# Reading a minibinder's interface with a Miscanthus BTB protein

The starting design is a 66-residue minibinder that lays two helices against a largely helical patch of a BTB domain-containing protein from Miscanthus.

Target: MRPPNQHLHLGHLLANQVGTEVEFEVGGDLFSAHKCILASQSTAEFFGQAGKGSCADRRHGAEVFKALLHFIYTDALLEVHEEDKIVMAQGLLVMADRYAMERLKLICADMLCSYINDARTAITTLDLADKHGCRRLREACKKFLTDNFARVGP

Starting binder: SEETKEEKKEKFFAEIRSDALEIVAKSFRKVSRETKDGSREEVRRAIRQFINLVELFFELLEELLQ

Structure prediction before any mutation:
């Protein structure tokens, strides 16, 4: 007897838009989703305010929301261009905090700890980490800045 | 062209200063907007956020000058 195949991937439900029950407008783009899937992944209110708040105003707001939905459905992060990975991780951190998705929040914080590579990134991430209560990320940003200021040069 | 160690250090600090000031200015503009258009609670929250932000960057600056 063959083991059960995973013929139905939740990602297919999202991609095919079949049976969706709720719609979100974010950054001028429309996204449809399934209430039962959203209910399975979030302990907070489901997206009744999608397209509002600070994340919707950030660069790549619609792309961040798409990545959020993808994570909810597949437990995986979308592939992004290298130059966008920091902005995407920052946006996902903000949305994860807003919707009480603690695991995704920690994943994004860990990624950002490893992504910090210049002063601008460290400063903007420090601000977000402080605002959203990511203590380890906050300290990593400060450490990057102090270490690199003290050791500027070879 | 090749930069000296001192030039790289000053450029890094200037970047920190510039980026921090930009974030602080944005927060201050939010306080100004809420003072005109917001509820009393929204004003209080904006002011608290501004103060927290100033404290955050003051702490950073102290650590940089260590």
């Amino acid at each position: 007897m063959r083991p059960p195949n995973q013929h139905l991937h939740l990602g297919h439900l999202l991609a095919n838009q079949v049976g969706t029950e709720v719609e979100f407008e974010v950054g001028g783009d429309l996204f449809s989703a399934h209430k039962c899937i959203l209910a399975s992944q979030s302990t907070a209110e489901f997206f009744g305010q999608a397209g509002k708040g600070s994340c919707a105003d950030r660069r790549h707001g619609a792309e961040v929301f798409k990545a959020l939905l993808h994570f909810i459905y597949t437990d995986a992060l979308l592939e992004v261009h290298e130059e966008d990975k920091i902005v995407m991780a920052q946006g996902l951190l903000v949305m994860a905090d807003r919707y009480a998705m603690e695991r995704l929040k920690l994943i994004c914080a860990d990624m950002l700890c490893s992504y910090i590579n210049d002063a601008r990134t460290a400063i903007t991430t420090l601000d977000l980490a402080d605002k959203h209560g990511c203590r380890r990320l906050r300290e990593a940003c400060k450490k990057f800045l102090t270490d690199n200021f003290a050791r500027v040069g070879p | 062209s090749e930069e000296t160690k001192e030039e790289k250090k000053e450029k890094f600090f200037a970047e920190i200063r510039s980026d921090a000031l930009e974030i602080v200015a944005k927060s201050f503009r939010k306080v100004s907007r809420e003072t005109k258009d917001g509820s009393r609670e929204e004003v209080r929250r904006a002011i608290r956020q501004f103060i927290n932000l100033v404290e955050l960057f003051f702490e950073l600056l102290e650590e940089l000058l260590q």

Below, residues numbered above 100 are the target's and the rest are the binder's. On helix 1, K5, K8 and K9 lie near the target's C-terminal end, F12, F13 and I16 cover a nonpolar surface including L145 and F149, and D19 and I23 flank I123. From helix 2, L56, F57, L60 and L64 add nonpolar contacts, while E59 and E63 form salt bridges with K142.

All structures and binding changes here are computed predictions, not experimental observations. Each variant is built on the best design so far and compared with it.

## The nonpolar patch and its borders

Problem: Is the K9->V/F12->L variant predicted to bind the target more tightly than the starting design?

Solution: No; predicted binding is far weaker. K9 lies against F149 and V152, and F12 spans A119, L145, N148 and F149, but the variant cannot be placed reliably on the target. Shortening both side chains may leave this surface poorly covered, though neither swap can be blamed individually.

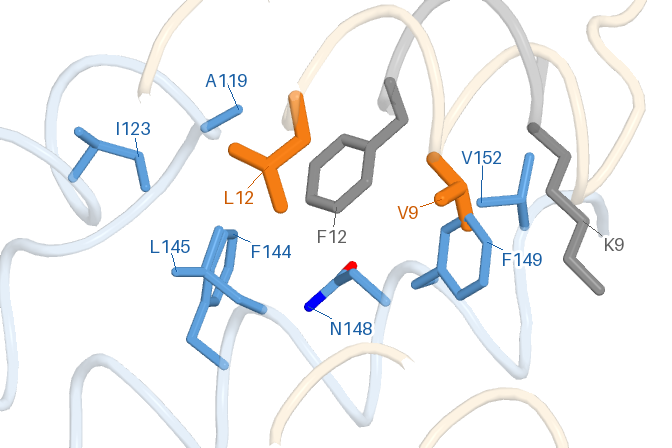
K9->V/F12->L overlaid on the earlier design's pose near L145, F149 and V152, with old side chains gray, new ones orange and target residues blue. Throughout, dashed lines are the polar contacts of just the one model drawn; the discussion ignores those that don't recur across predictions.

Problem: Is predicted binding diminished in the L53->K variant?

Solution: No; it is enhanced in the model. L53, on helix 2, only grazes D127, whereas K53 forms a salt bridge with it. A positive amine probably suits this acidic neighbor better than a hydrocarbon does, even though I23 leaves T124 and E59 loses its bridge to K142. The swap is carried forward.

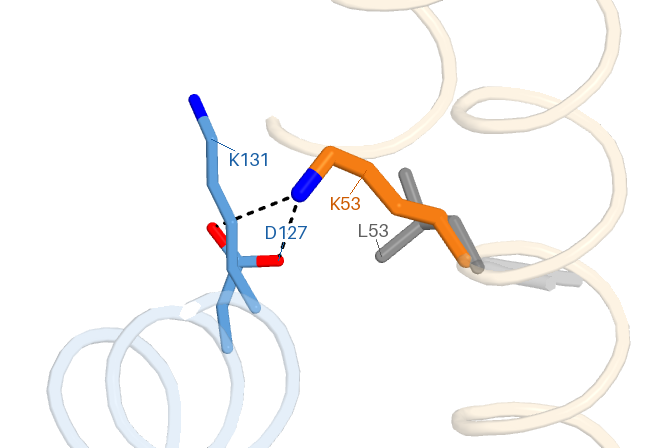
L53->K with the target's D127 and K131.

Problem: Gain, loss or no change in predicted binding from L64->A?

Solution: A large predicted loss. L64, near the end of helix 2, rests on T146 and F149; with alanine, the model finds no convincing binding arrangement. A methyl group is probably too short to cover that surface.

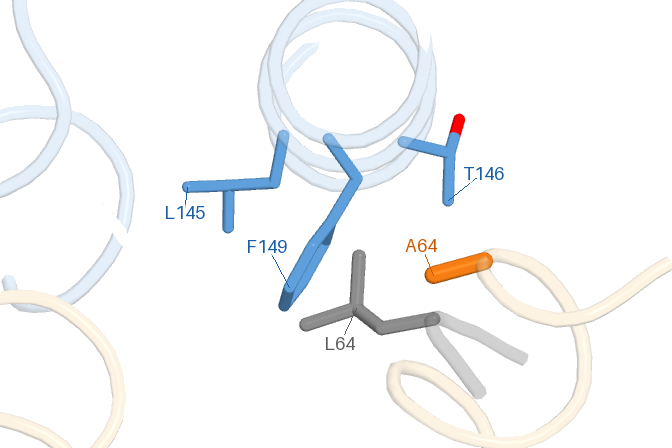
L64->A beside L145, T146 and F149.

Problem: How would K8->R change the modelled interaction with the target?

Solution: It likely wouldn't change it. K8 touches V152, while R8 makes no lasting contact. The charge is preserved, and this peripheral contact appears to contribute little. Lysine stays.

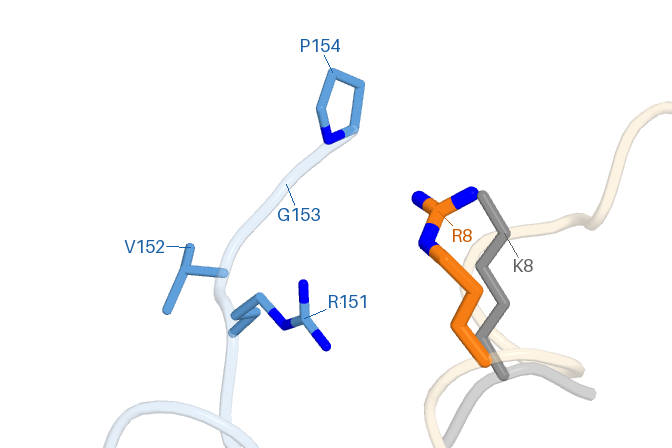
K8->R near R151, V152, G153 and P154.

Problem: Does I23->Y improve the predicted fit at the interface?

Solution: No, predicted binding worsens greatly. Like isoleucine, Y23 lies against I123 and D127, and it adds a hydrogen bond to T124. Elsewhere, E59 regains K142 and E15 leaves A119. These contacts do not explain so large a drop; the bulky ring may disturb how the helix sits.

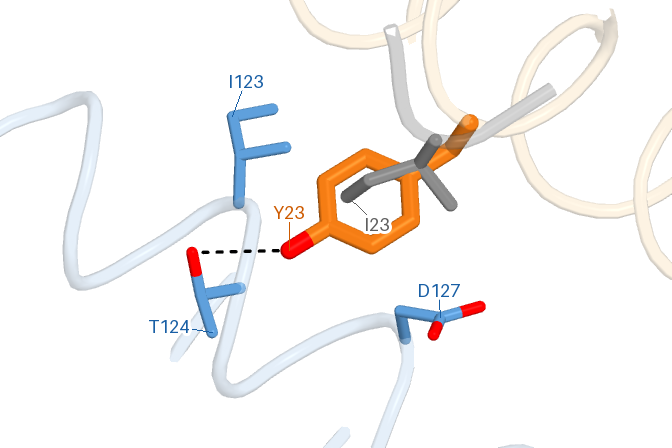
I23->Y with I123, T124 and D127.

Problem: Is the K9->E/E15->D variant expected to bind more tightly than the best design so far?

Solution: No; it is expected to bind far more weakly. The model gives no dependable complex to replace the one in which K9 meets F149 and V152 and E15 meets A119. A reversed charge at 9 could be responsible, as could the shorter, less helix-friendly aspartate at 15.

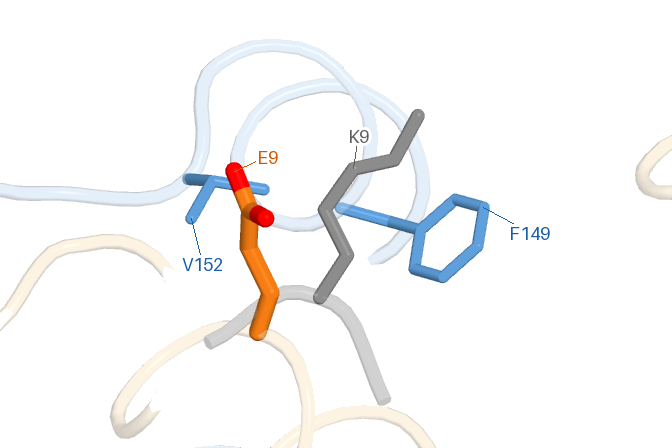
K9->E overlaid on the earlier design's pose beside F149 and V152.

Problem: Is computed binding diminished in the D19->R variant?

Solution: No, it is predicted to stay about level. D19 forms a salt bridge with R120 and lies against R120 and I123. R19 gives up the bridge, keeps the packing and hydrogen-bonds to T124, while L64 picks up L145. Either the bridge matters little or the new contacts compensate. The swap is not kept.

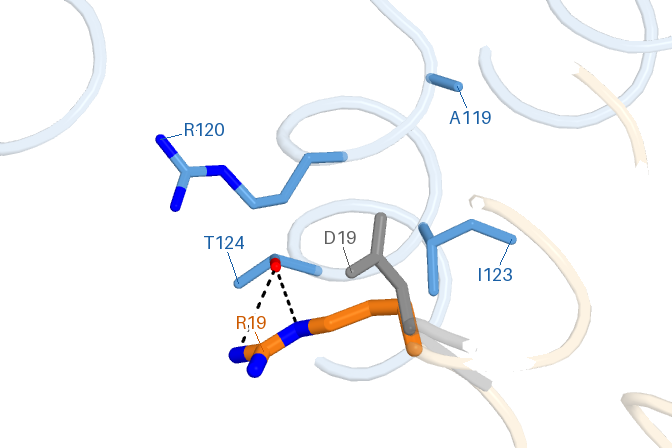
D19->R among A119, R120, I123 and T124.

Problem: Gain, loss or no change in modelled binding from K5->R/A20->L?

Solution: A large modelled loss. K5 only brushes V152 and A20 only brushes I123; R5 now rests on P154 and L20 on I123. E59 also gains K142 and L64 gains L145, but F13 loses F149, E15 loses A119 and F57 loses I123. Extra bulk may displace existing packing, although the two swaps are not tested separately.

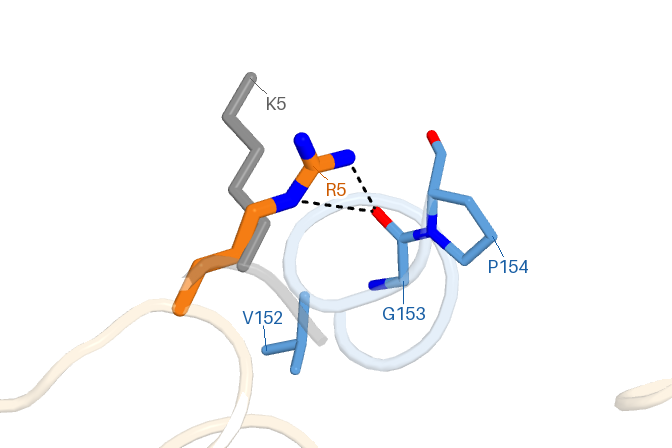
K5->R beside V152, G153 and P154.

Problem: How would K9->R/L56->I change the predicted interaction?

Solution: It would weaken it, according to the model. R9 keeps lysine's contacts with F149 and V152 and extends to G153 and P154. I56 keeps leucine's contact with D130 but loses L126, while N52 gains a hydrogen bond to D130. The lost nonpolar packing may outweigh the additions, but either swap could be responsible.

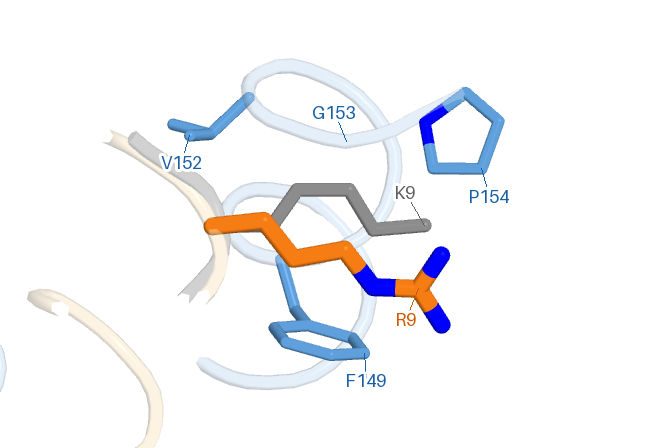
K9->R with F149, V152, G153 and P154.

Problem: Does I23->V/L56->F improve complementarity in the model?

Solution: No, predicted binding worsens sharply. V23 keeps D127 but no longer reaches I123, and F56 keeps L126 but leaves D130. A new hydrogen bond from D19 to the R120 backbone and an E22 salt bridge with R120 do not make up the difference. Poorer shape matching at either position is plausible.

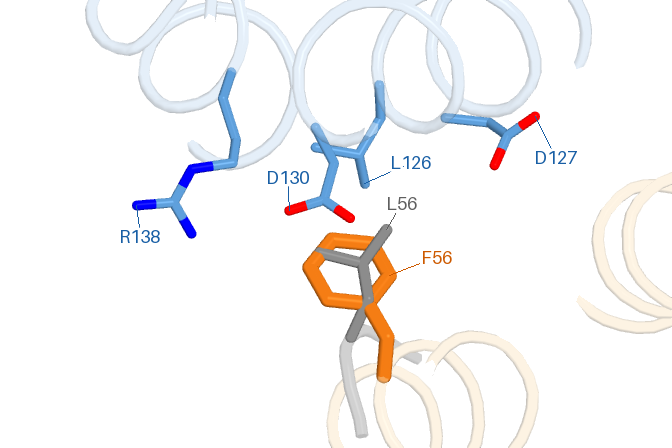
L56->F among L126, D127, D130 and R138.

Problem: Is the L64->W variant predicted to bind more tightly than the best design so far?

Solution: No; predicted binding is much weaker. Leucine sits against T146 and F149, but tryptophan leaves the model without a credible complex. Since alanine also fares badly, the site seems to need a side chain of about leucine's size and shape, beyond being nonpolar.

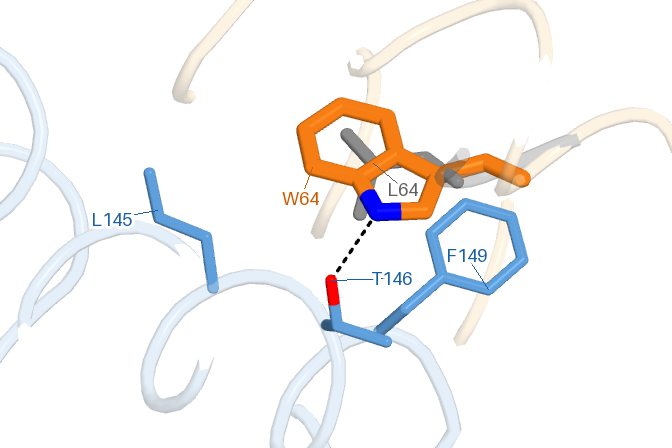
L64->W beside L145, T146 and F149.

Problem: Is predicted binding diminished in the I23->M variant?

Solution: Yes, the model finds it diminished. M23 touches I123 and D127 just as isoleucine does; elsewhere, E59 regains K142 and E15 leaves A119. The contacts offer no clear explanation, but flexible methionine may fill the space less snugly than branched isoleucine.

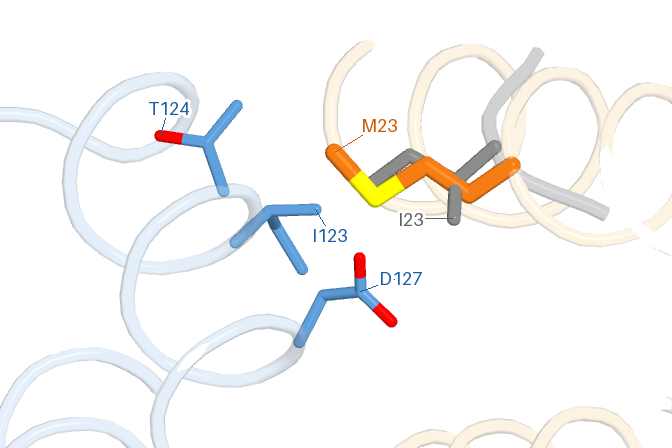
I23->M with I123, T124 and D127.

Problem: Gain, loss or no change in computed binding from I23->A?

Solution: A large computed loss. The swap removes most of the side chain that meets I123 and D127, and no reliable bound position emerges. Together with the tyrosine and methionine variants, this suggests that both the size and the shape of isoleucine matter.

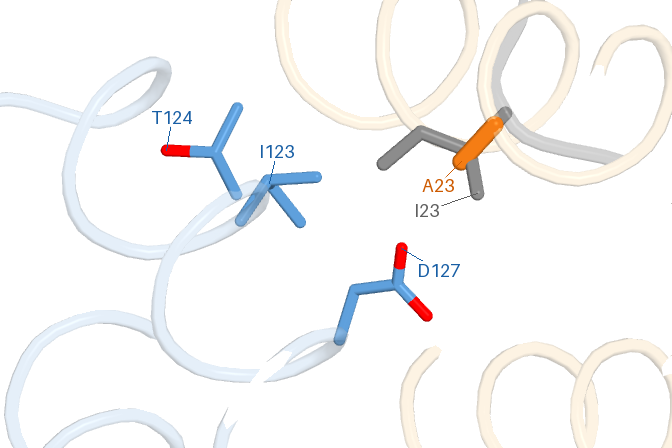
I23->A next to I123, T124 and D127.

Problem: How would F12->Y change the modelled interaction?

Solution: It is predicted to strengthen it. Y12 keeps the ring's packing on A119, N148 and F149, and exchanges packing on L145 for a hydrogen bond to that residue's backbone. The added hydroxyl probably anchors the ring, enough to outweigh F13 leaving F149 and E15 leaving A119. Y12 joins K53 in the best design so far.

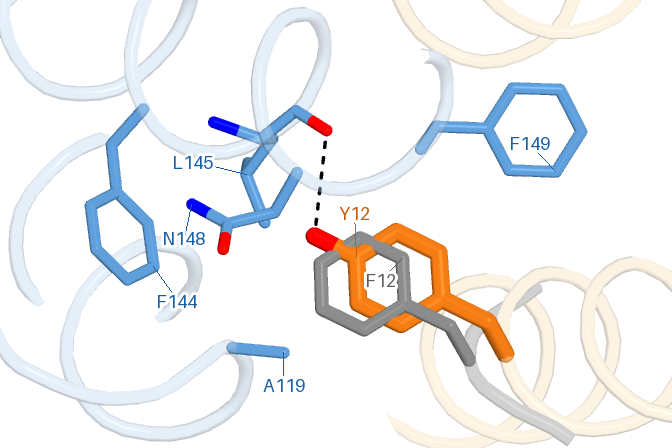
F12->Y among A119, F144, L145, N148 and F149.

## The binder's N-terminus and the rim of the interface

Problem: Does S1->N improve the predicted fit to the target?

Solution: No, predicted binding is essentially unchanged. Neither serine nor asparagine holds a contact from the binder's N-terminal loop, so exchanging these polar side chains probably leaves the interface alone. Serine stays.

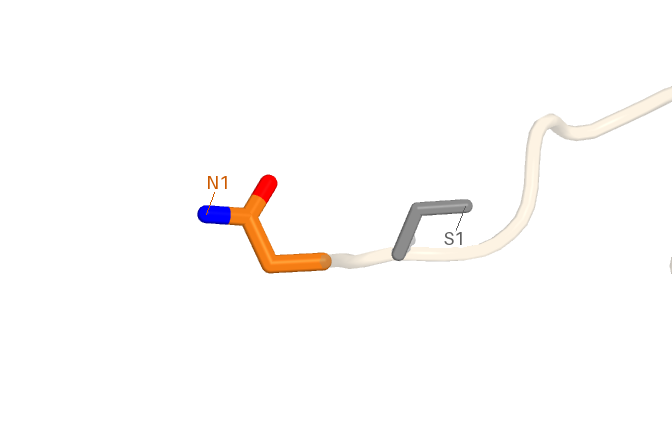
S1->N, with the old binder overlaid on the new pose and no target residue close enough to draw.

Problem: Is the E15->V variant expected to bind more tightly than the best design so far?

Solution: No; expected binding is weaker. In this background, neither E15 nor V15 touches the target consistently, so contacts do not explain the result. Valine favors helices less than glutamate does and may unsettle helix 1.

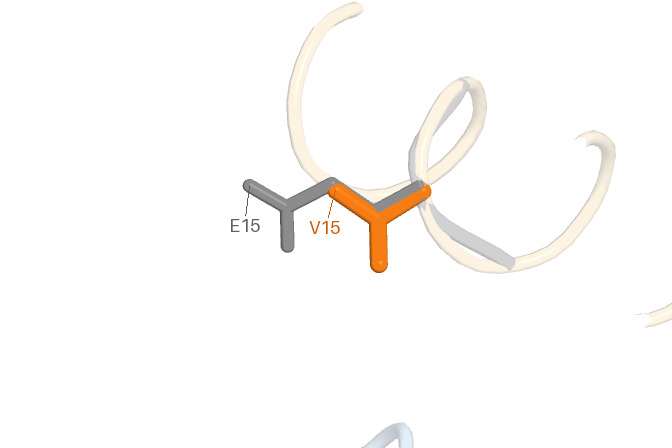
E15->V, with no target residue close enough to draw.

Problem: Is modelled binding diminished in the E3->L variant?

Solution: No, it is about the same in the model. Position 3 sits in the N-terminal loop, and neither side chain engages the target steadily. Leucine apparently has no target surface to bury against, and the swap is not kept.

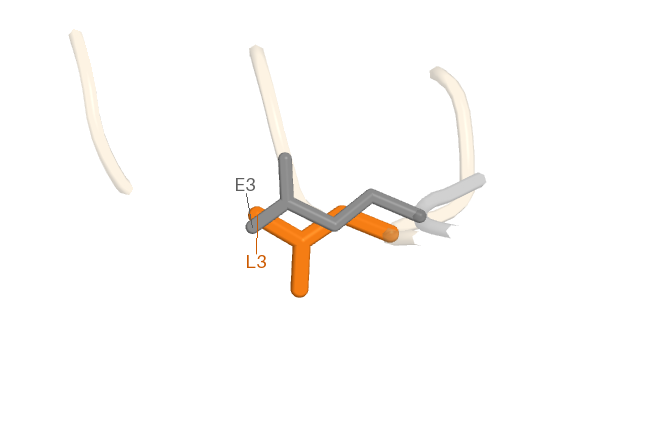
E3->L, with no target residue near enough to be shown.

Problem: Gain, loss or no change in predicted binding from D19->V/Q49->D?

Solution: A predicted gain. In the best design so far, D19 touches only I123 and no longer bridges to R120; V19 packs against both. Q49 skims K131, and D49 has no persistent contact. Elsewhere, F13 returns to F149 and I23 to T124. Valine may suit I123 and the hydrocarbon stem of R120, but the credit cannot be divided between the swaps. Both are kept.

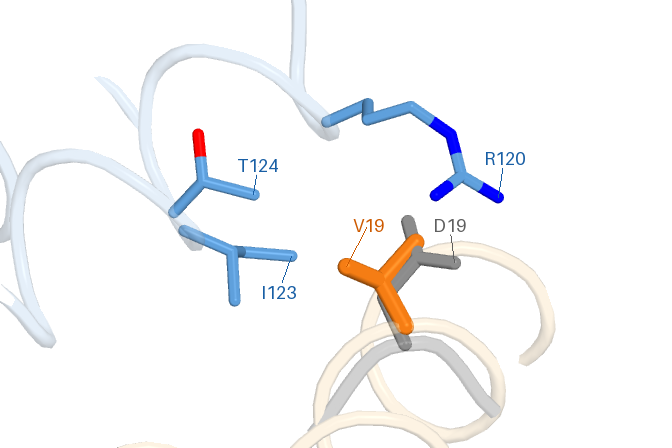
D19->V with R120, I123 and T124.

## The whole interface

The best design overall carries F12->Y/D19->V/Q49->D/L53->K. It is predicted to bind far better than the starting design, and its interface is modelled with confidence.

Final binder: SEETKEEKKEKYFAEIRSVALEIVAKSFRKVSRETKDGSREEVRRAIRDFINKVELFFELLEELLQ

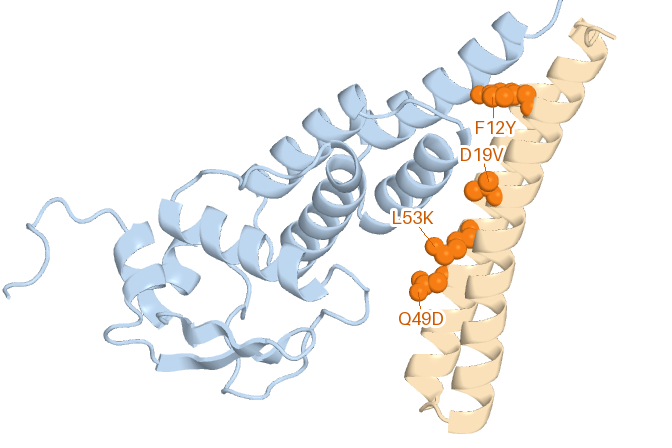
The final complex, with the target pale blue, the binder pale orange and the side chains that differ from the start as orange spheres.

The predictions favor a closely fitted nonpolar core over the target's I123, L145 and F149. Position 12 does best with an aromatic ring that can also hydrogen-bond to the L145 backbone. Isoleucine is preferred at 23, against I123, T124 and D127, and leucine at 64, against T146 and F149. F13, I16, F57 and L60 complete this core, though none is varied here.

At the border, the predictions favor lysine at 53, opposite D127. The final model also pairs E22 with R120 and E63 with K142. Valine at 19 is favored in combination with aspartate at 49. K9 and L56 are reasonable to keep, although the evidence comes only from paired swaps. Positions 1, 3 and 8 tolerate the swaps tried.

The predictions argue against shrinking or enlarging the side chains at 23 and 64, against methionine at 23, and against valine at 15. They also caution against valuing a new hydrogen bond or salt bridge on its own: on this target, added polar contacts seem to help only when the core still fits.